# Side-chain replacements in a nanobody against Secreted Protein

The target is Secreted Protein.

Target sequence: MKPPVGSYVIDTRTGRLGIVMGHEGPYVQLRPYGGGREWDAEPSAVRHATQAERISVATAYANARSRGEVP

Starting nanobody, numbered sequentially along the chain: QVQLQESGGGLVQPGGSLRLSCAASGFPILFHLMSWVRQAPGEGREWVSGIAGITGETDYADSVKGRFTIARDNVKNTLYLLMDSLKSDDTAVYYCAKRDGGGDHRDLNLGYSWGQGTQVTVSS

The predicted pose of the binder on its target:
């Protein structure tokens, strides 16, 4: 089952949280939390992110912003 | 702006222990798969260990499994490698590495951003 565009998912190969941007060819296009360079994942390598995972990433992003490490 | 600075290397006797640190800046380490990679004199680079981004799953090369532990502190934005039971074969420059894309994390020809390395020498 392909996660819909806008879904928060985990790329299980790397453990990265991504936001589904599209489904082009055999791949799912993922964008990092907060924006940035997209990457491709195989559909079999993605799963929906849990609420805890989404919260952890949002917290880490807020901390990185306060340190000036992300735009 | 991505910077990786390794430290903690040194000279140890066989059977000894070291803890390597990698201070990361310019990105949150929680967002990426992070690896330790080593290069022995006259050899190619060898992937040693990795820790997945948000999921935190760890993986190790067979040659170090049971002896090395990868860890991180996401608040300090620092990656660690705890090395126990060191052998002469572990002598190498150890690099902290950030995975820049997808694909097999053990494939060093796929994109990584590298630190400058720290020397570990295991000598009797």
């Amino acid at each position: 089952m392909k996660p819909p565009v806008g879904s928060y998912v985990i790329d299980t190969r790397t453990g990265r949280l991504g936001i589904v941007m599209g489904h082009e060819g055999p791949y799912v296009q993922l964008r990092p939390y907060g924006g940035g360079r997209e990457w491709d994942a195989e559909p079999s390598a993605v799963r929906h992110a849990t609420q805890a995972e989404r919260i952890s990433v949002a917290t880490a992003y807020a901390n990185a912003r306060s340190r000036g490490e992300v735009p | 702006q991505v910077q990786l600075q390794e430290s903690g290397g040194g000279l140890v006797q066989p059977g000894g222990s070291l803890r390597l640190s990698c201070a990361a800046s310019g990105f949150p380490i929680l967002f990426h798969l992070m690896s330790w990679v080593r290069q022995a004199p006259g050899e190619g680079r060898e992937w040693v260990s990795g820790i997945a981004g948000i999921t935190g799953e760890t993986d190790y090369a067979d040659s170090v499994k049971g002896r090395f532990t990868i860890a991180r502190d996401n608040v300090k934005n620092t990656l660690y490698l705890l090395m126990d039971s060191l052998k002469s074969d572990d002598t190498a420059v150890y690099y902290c590495a950030k995975r820049d894309g997808g694909g097999d994390h053990r494939d060093l020809n796929l994109g990584y951003s590298w630190g400058q390395g720290t020397q570990v020498t295991v000598s009797s």

All structures and binding outcomes here come from computation, not from experimental measurement.

## Design 1: G111D

G111D, in the binder's CDR3, is likely an improvement on the starting nanobody. Neither the glycine nor the aspartate holds a steady contact with the target in these models. What changes is CDR1, where binder P28 now rests against target V70 and binder F31 against target A60. The benefit may be indirect, or the negative charge may suit an arginine-rich target surface. G111D is kept, and this design becomes the incumbent.

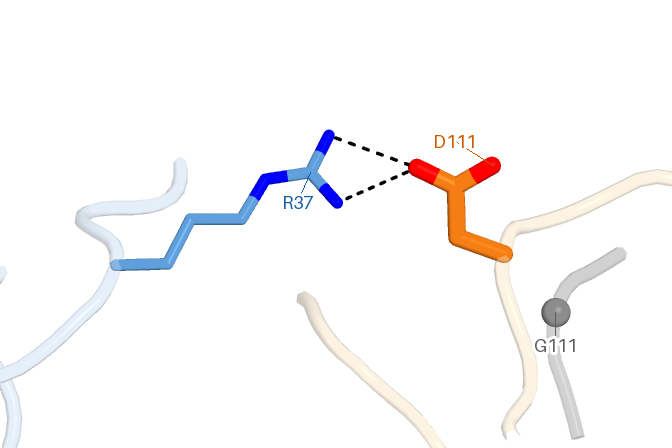
G111D with target R37, showing the old side chain in gray, the new one in orange and the target residue in blue. Each close-up shows one of several predicted models, with close polar atoms joined by dashes; the text goes by what most predictions agree on, which may be fewer bonds.

## Design 2: G53T

Computed against the incumbent, G53T is strongly negative for binding. Binder G53, in CDR2, makes a main-chain hydrogen bond to the backbone of target T14, whereas the threonine variant cannot be placed reliably on the target. Backbones this close probably leave little room for a branched side chain. Glycine stays.

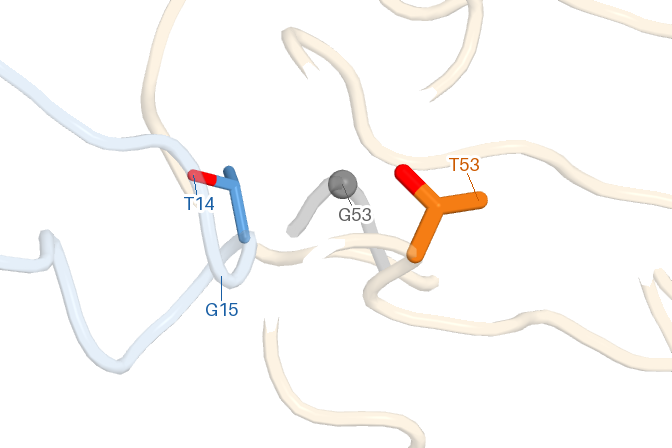
The G53T replacement with target T14 and G15.

## Design 3: R99N

The R99N variant is predicted to bind about as well as the incumbent. In CDR3, binder R99 only grazes target T14 and R16, and asparagine keeps just the light touch on T14. Next door, binder D100 gains backbone hydrogen bonds with target R16 and R37, while binder F31 loses its packing against target A60. These shifts may offset one another, and the replacement is not carried forward.

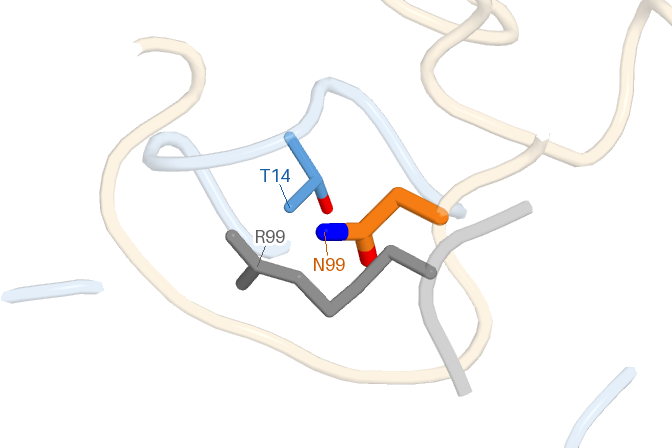
The R99N replacement with target T14.

## Design 4: I54H

Modelled in complex with the target, I54H appears to be a much weaker binder. Binder I54, in CDR2, hydrogen-bonds backbone to backbone with target G15 and lays its side chain on the target's helical S56 and V57. With histidine, no convincing binding mode emerges. A flat, polar ring is presumably a poor substitute for an aliphatic group against this helix. The incumbent keeps I54.

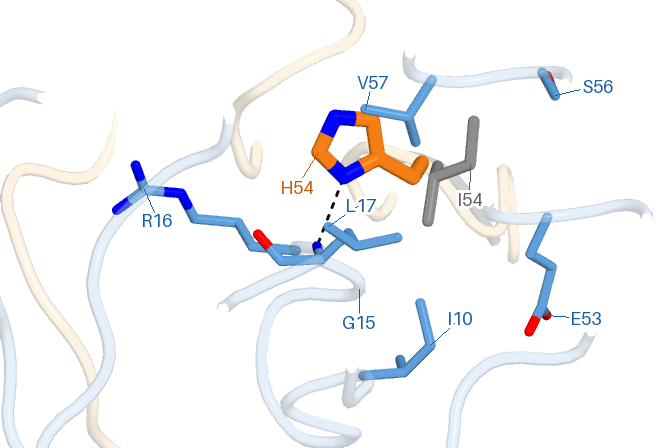
I54H with target residues including G15, E53, S56 and V57.

## Design 5: T55N

With T55N, the nanobody is expected to bind far less readily. Binder T55, also in CDR2, sits against target G15, but the asparagine variant has no dependable placement from which to read contacts. Since target G15 offers only backbone, I suspect the fit depends on threonine's compact shape and methyl group, which a longer amide cannot reproduce. Threonine is retained.

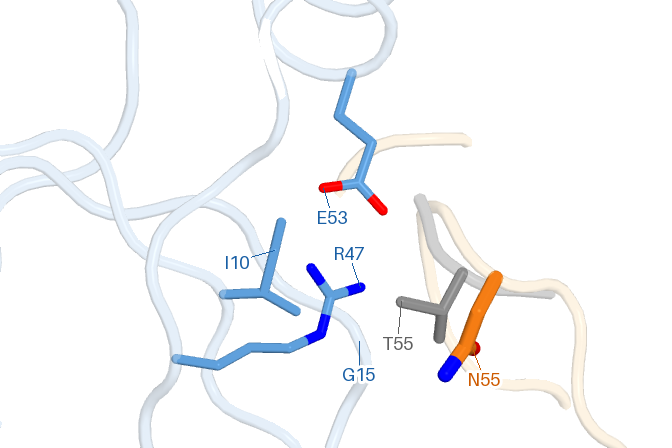
T55N with target I10, G15, R47 and E53.

## Design 6: P28I

For P28I, the prediction is a large gain of affinity. Proline at this CDR1 position packs only against target V70, in a loop. Isoleucine keeps that contact and extends to Y61 and A64 on the target's helix. Together these offer a largely nonpolar patch, and covering it with a branched hydrocarbon plausibly accounts for the gain. The incumbent is now P28I/G111D.

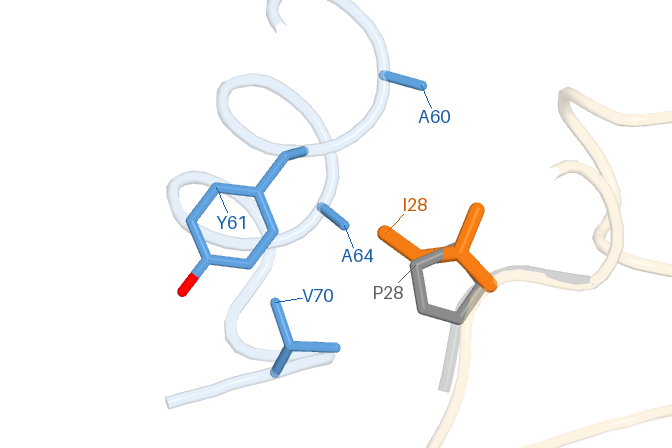
P28I with target A60, Y61, A64 and V70.

## Design 7: I28F

I28F is likely a major setback. Phenylalanine meets the same target residues as isoleucine, Y61, A64 and V70, so the contacts alone do not explain the loss. Proline and phenylalanine both fare much worse here, which suggests that the patch selects for size and shape as well as hydrophobicity. Isoleucine stays.

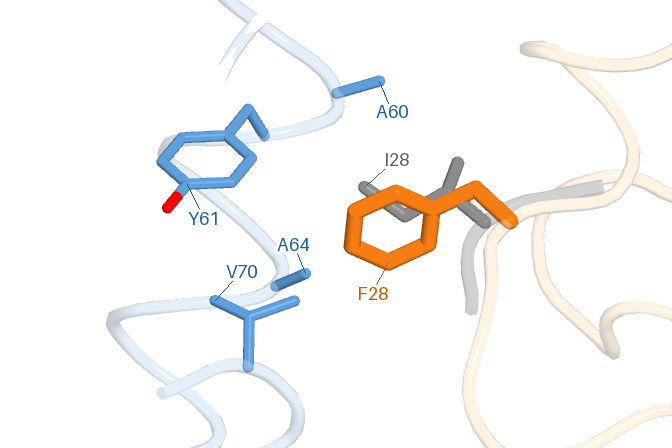
I28F with target A60, Y61, A64 and V70.

## Design 8: G103Y

Set against the incumbent, G103Y is computed to be sharply unfavorable for binding. Binder G103, in CDR3, skims target R13 and T14. Tyrosine adds a faint contact with target D40 but finds no firm seat for its ring. The loop may be giving up glycine's conformational freedom for very little in return. The incumbent stands.

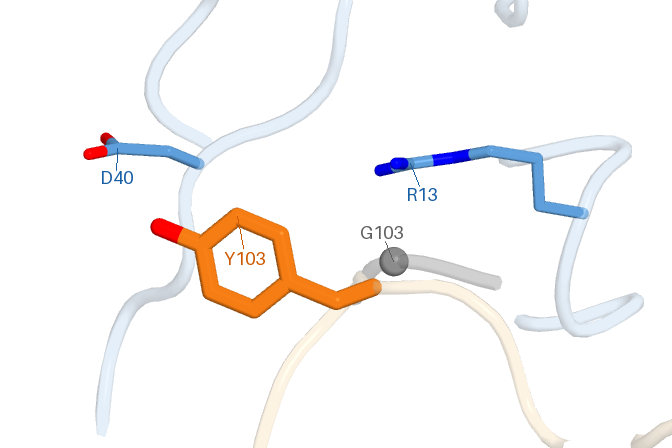
The G103Y replacement with target R13 and D40.

## Design 9: L30P

The L30P variant is predicted to be a far weaker binder than the incumbent. Binder L30 lightly touches target S56 and A60, and proline retains only the touch on A60, although binder F31 gains packing against target Y33. So small a contact change hardly explains the result. Proline restricts the backbone and removes an amide hydrogen, either of which could strain CDR1. Leucine is kept.

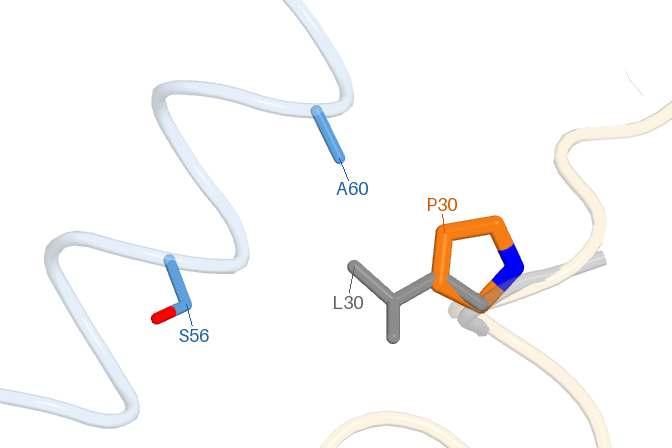
The L30P replacement with target S56 and A60.

## Design 10: G103A

In the modelled complex, G103A looks like a much poorer binder. Glycine's glancing contacts with target R13 and T14 disappear, and alanine finds no lasting partner, though binder I28 picks up target A60. With both a methyl group and a tyrosine ring costly at binder position 103, the likelier explanation is that CDR3 needs a backbone geometry there that favors glycine. The replacement is dropped.

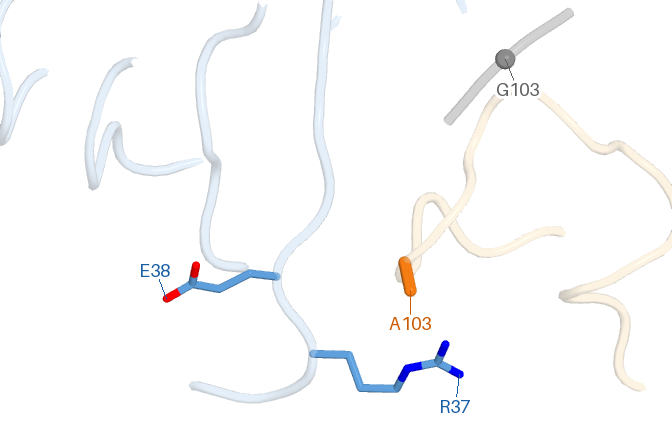
G103A with target R37 and E38, the old binder superimposed on the new pose.

## Design 11: G101Y

Carrying G101Y, the nanobody is expected to engage the target much less readily. Binder G101, in CDR3, brushes target T14, R16 and W39. Tyrosine packs against target R13 and T14 but gives up the light contacts with R16 and W39. Firmer local packing thus accompanies a worse prediction, perhaps because the ring disturbs how the loop lies on the target. Glycine remains.

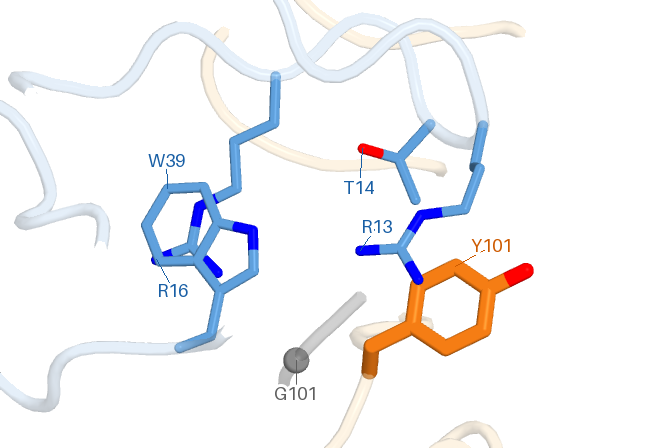
G101Y with target R13, T14, R16 and W39.

## Design 12: A52T

The predicted outcome for A52T is essentially no change in affinity. Binder A52, in CDR2, is just within reach of target T14 and G15, and threonine settles more closely against T14. There seems to be room for a slightly larger side chain, but little reward for it. The incumbent keeps alanine.

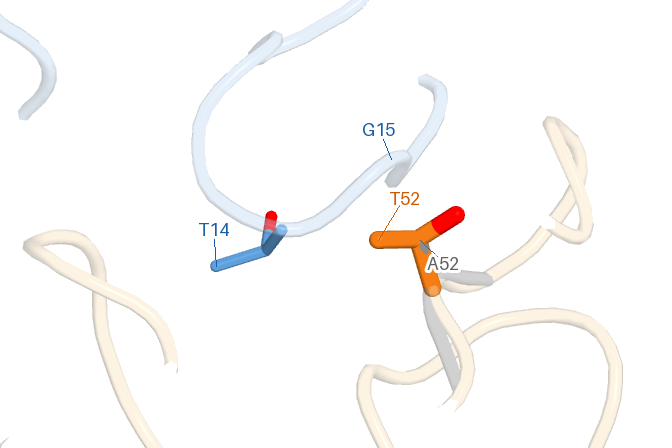
The A52T replacement with target T14 and G15.

## Design 13: G102A

G102A is likely a large step backward. Binder G102 makes marginal contacts with target D11, T14, W39 and D40, and alanine keeps all but the one with D40. That seems too little to explain the loss. As with the neighboring CDR3 glycines, I would infer that this stretch needs to bend or approach the target in a way that side chains hinder. The incumbent is unchanged.

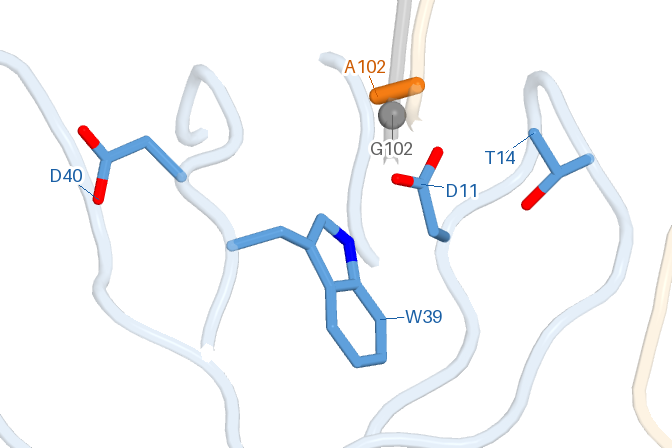
G102A with target D11, T14, W39 and D40.

## Design 14: H105W

Compared with the incumbent, H105W has a strongly negative computed effect on binding. Histidine and tryptophan at this CDR3 position both merely graze target R13. The larger ring gains no packing, and the contacts leave the penalty unexplained. Histidine stays.

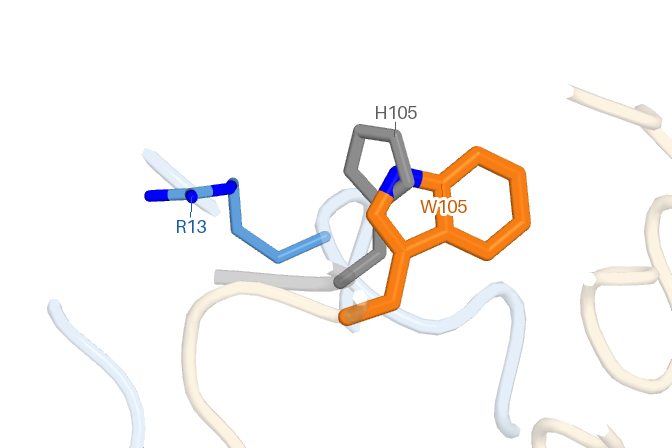
The H105W replacement with target R13.

## Design 15: H32Y

The H32Y variant is predicted to be a stronger binder than the incumbent. Binder H32, in CDR1, scarcely reaches target R16, whereas tyrosine lies against it. An aromatic ring is a good partner for arginine's aliphatic stem and flat cationic head, and tyrosine's extra reach may close the gap. The incumbent becomes P28I/H32Y/G111D.

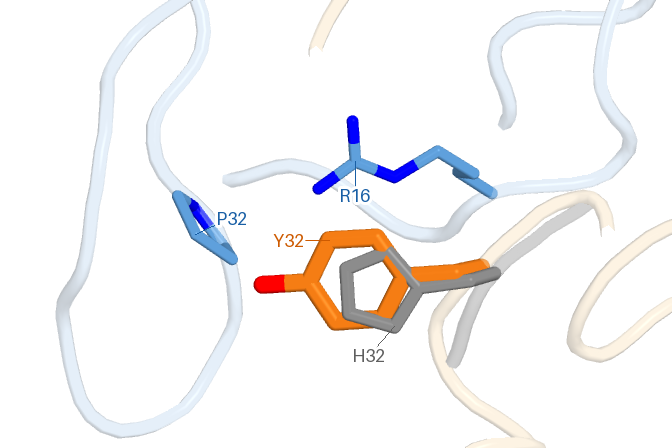
The H32Y replacement with target R16 and P32.

## Design 16: G53T

Modelled on this updated background, G53T again appears to bind far more weakly. The incumbent's G53 still shares a main-chain hydrogen bond with target T14, and threonine again leaves the nanobody's placement uncertain. The improved CDR1 does not compensate, consistent with a local need for glycine in CDR2. The replacement is discarded.

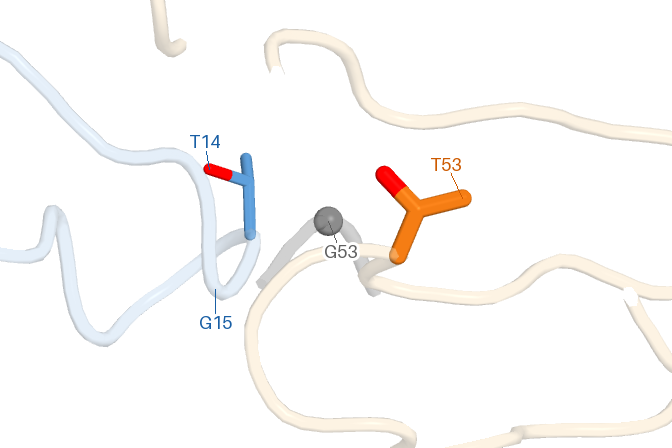
G53T with target T14 and G15.

## What this target wants from a binder

The best design of the series is P28I/H32Y/G111D, which has a confidently modelled interface and is predicted to bind far better than the start.

Final sequence: QVQLQESGGGLVQPGGSLRLSCAASGFIILFYLMSWVRQAPGEGREWVSGIAGITGETDYADSVKGRFTIARDNVKNTLYLLMDSLKSDDTAVYYCAKRDGGGDHRDLNLDYSWGQGTQVTVSS

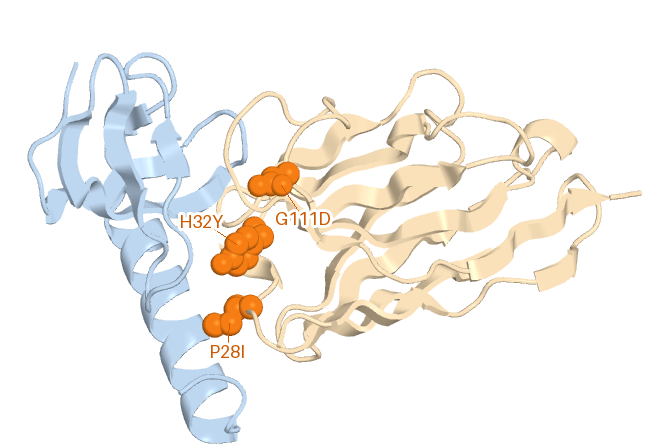
The whole final complex, with the target in pale blue, the binder in pale orange and the side chains that differ from the start as orange spheres.

In CDR1, the predictions favor well-fitted nonpolar and aromatic side chains. Binder I28 covers target Y61, A64 and V70, where proline and phenylalanine do much worse. Binder F31 packs among target Y33, V57, A60 and Y61 and makes a backbone hydrogen bond with target R16. Binder Y32 leans on that same arginine, and binder L33 on target T14. F31 and L33 are never varied, so their importance rests on contacts alone. Proline is disfavored at binder position 30.

In CDR2, they favor keeping binder G53, I54 and T55, whose main chain pairs with that of target T14 and G15 in the final model. Each replacement tried there is heavily penalized, while binder position 52 accepts alanine or threonine.

In CDR3, they favor aspartate at 111, which forms a salt bridge with target R37 in the final complex, though not when first introduced. Binder position 99 tolerates arginine or asparagine. The models argue against adding side chains to binder glycines 101 to 103 or putting tryptophan at 105, however lightly those positions touch the target.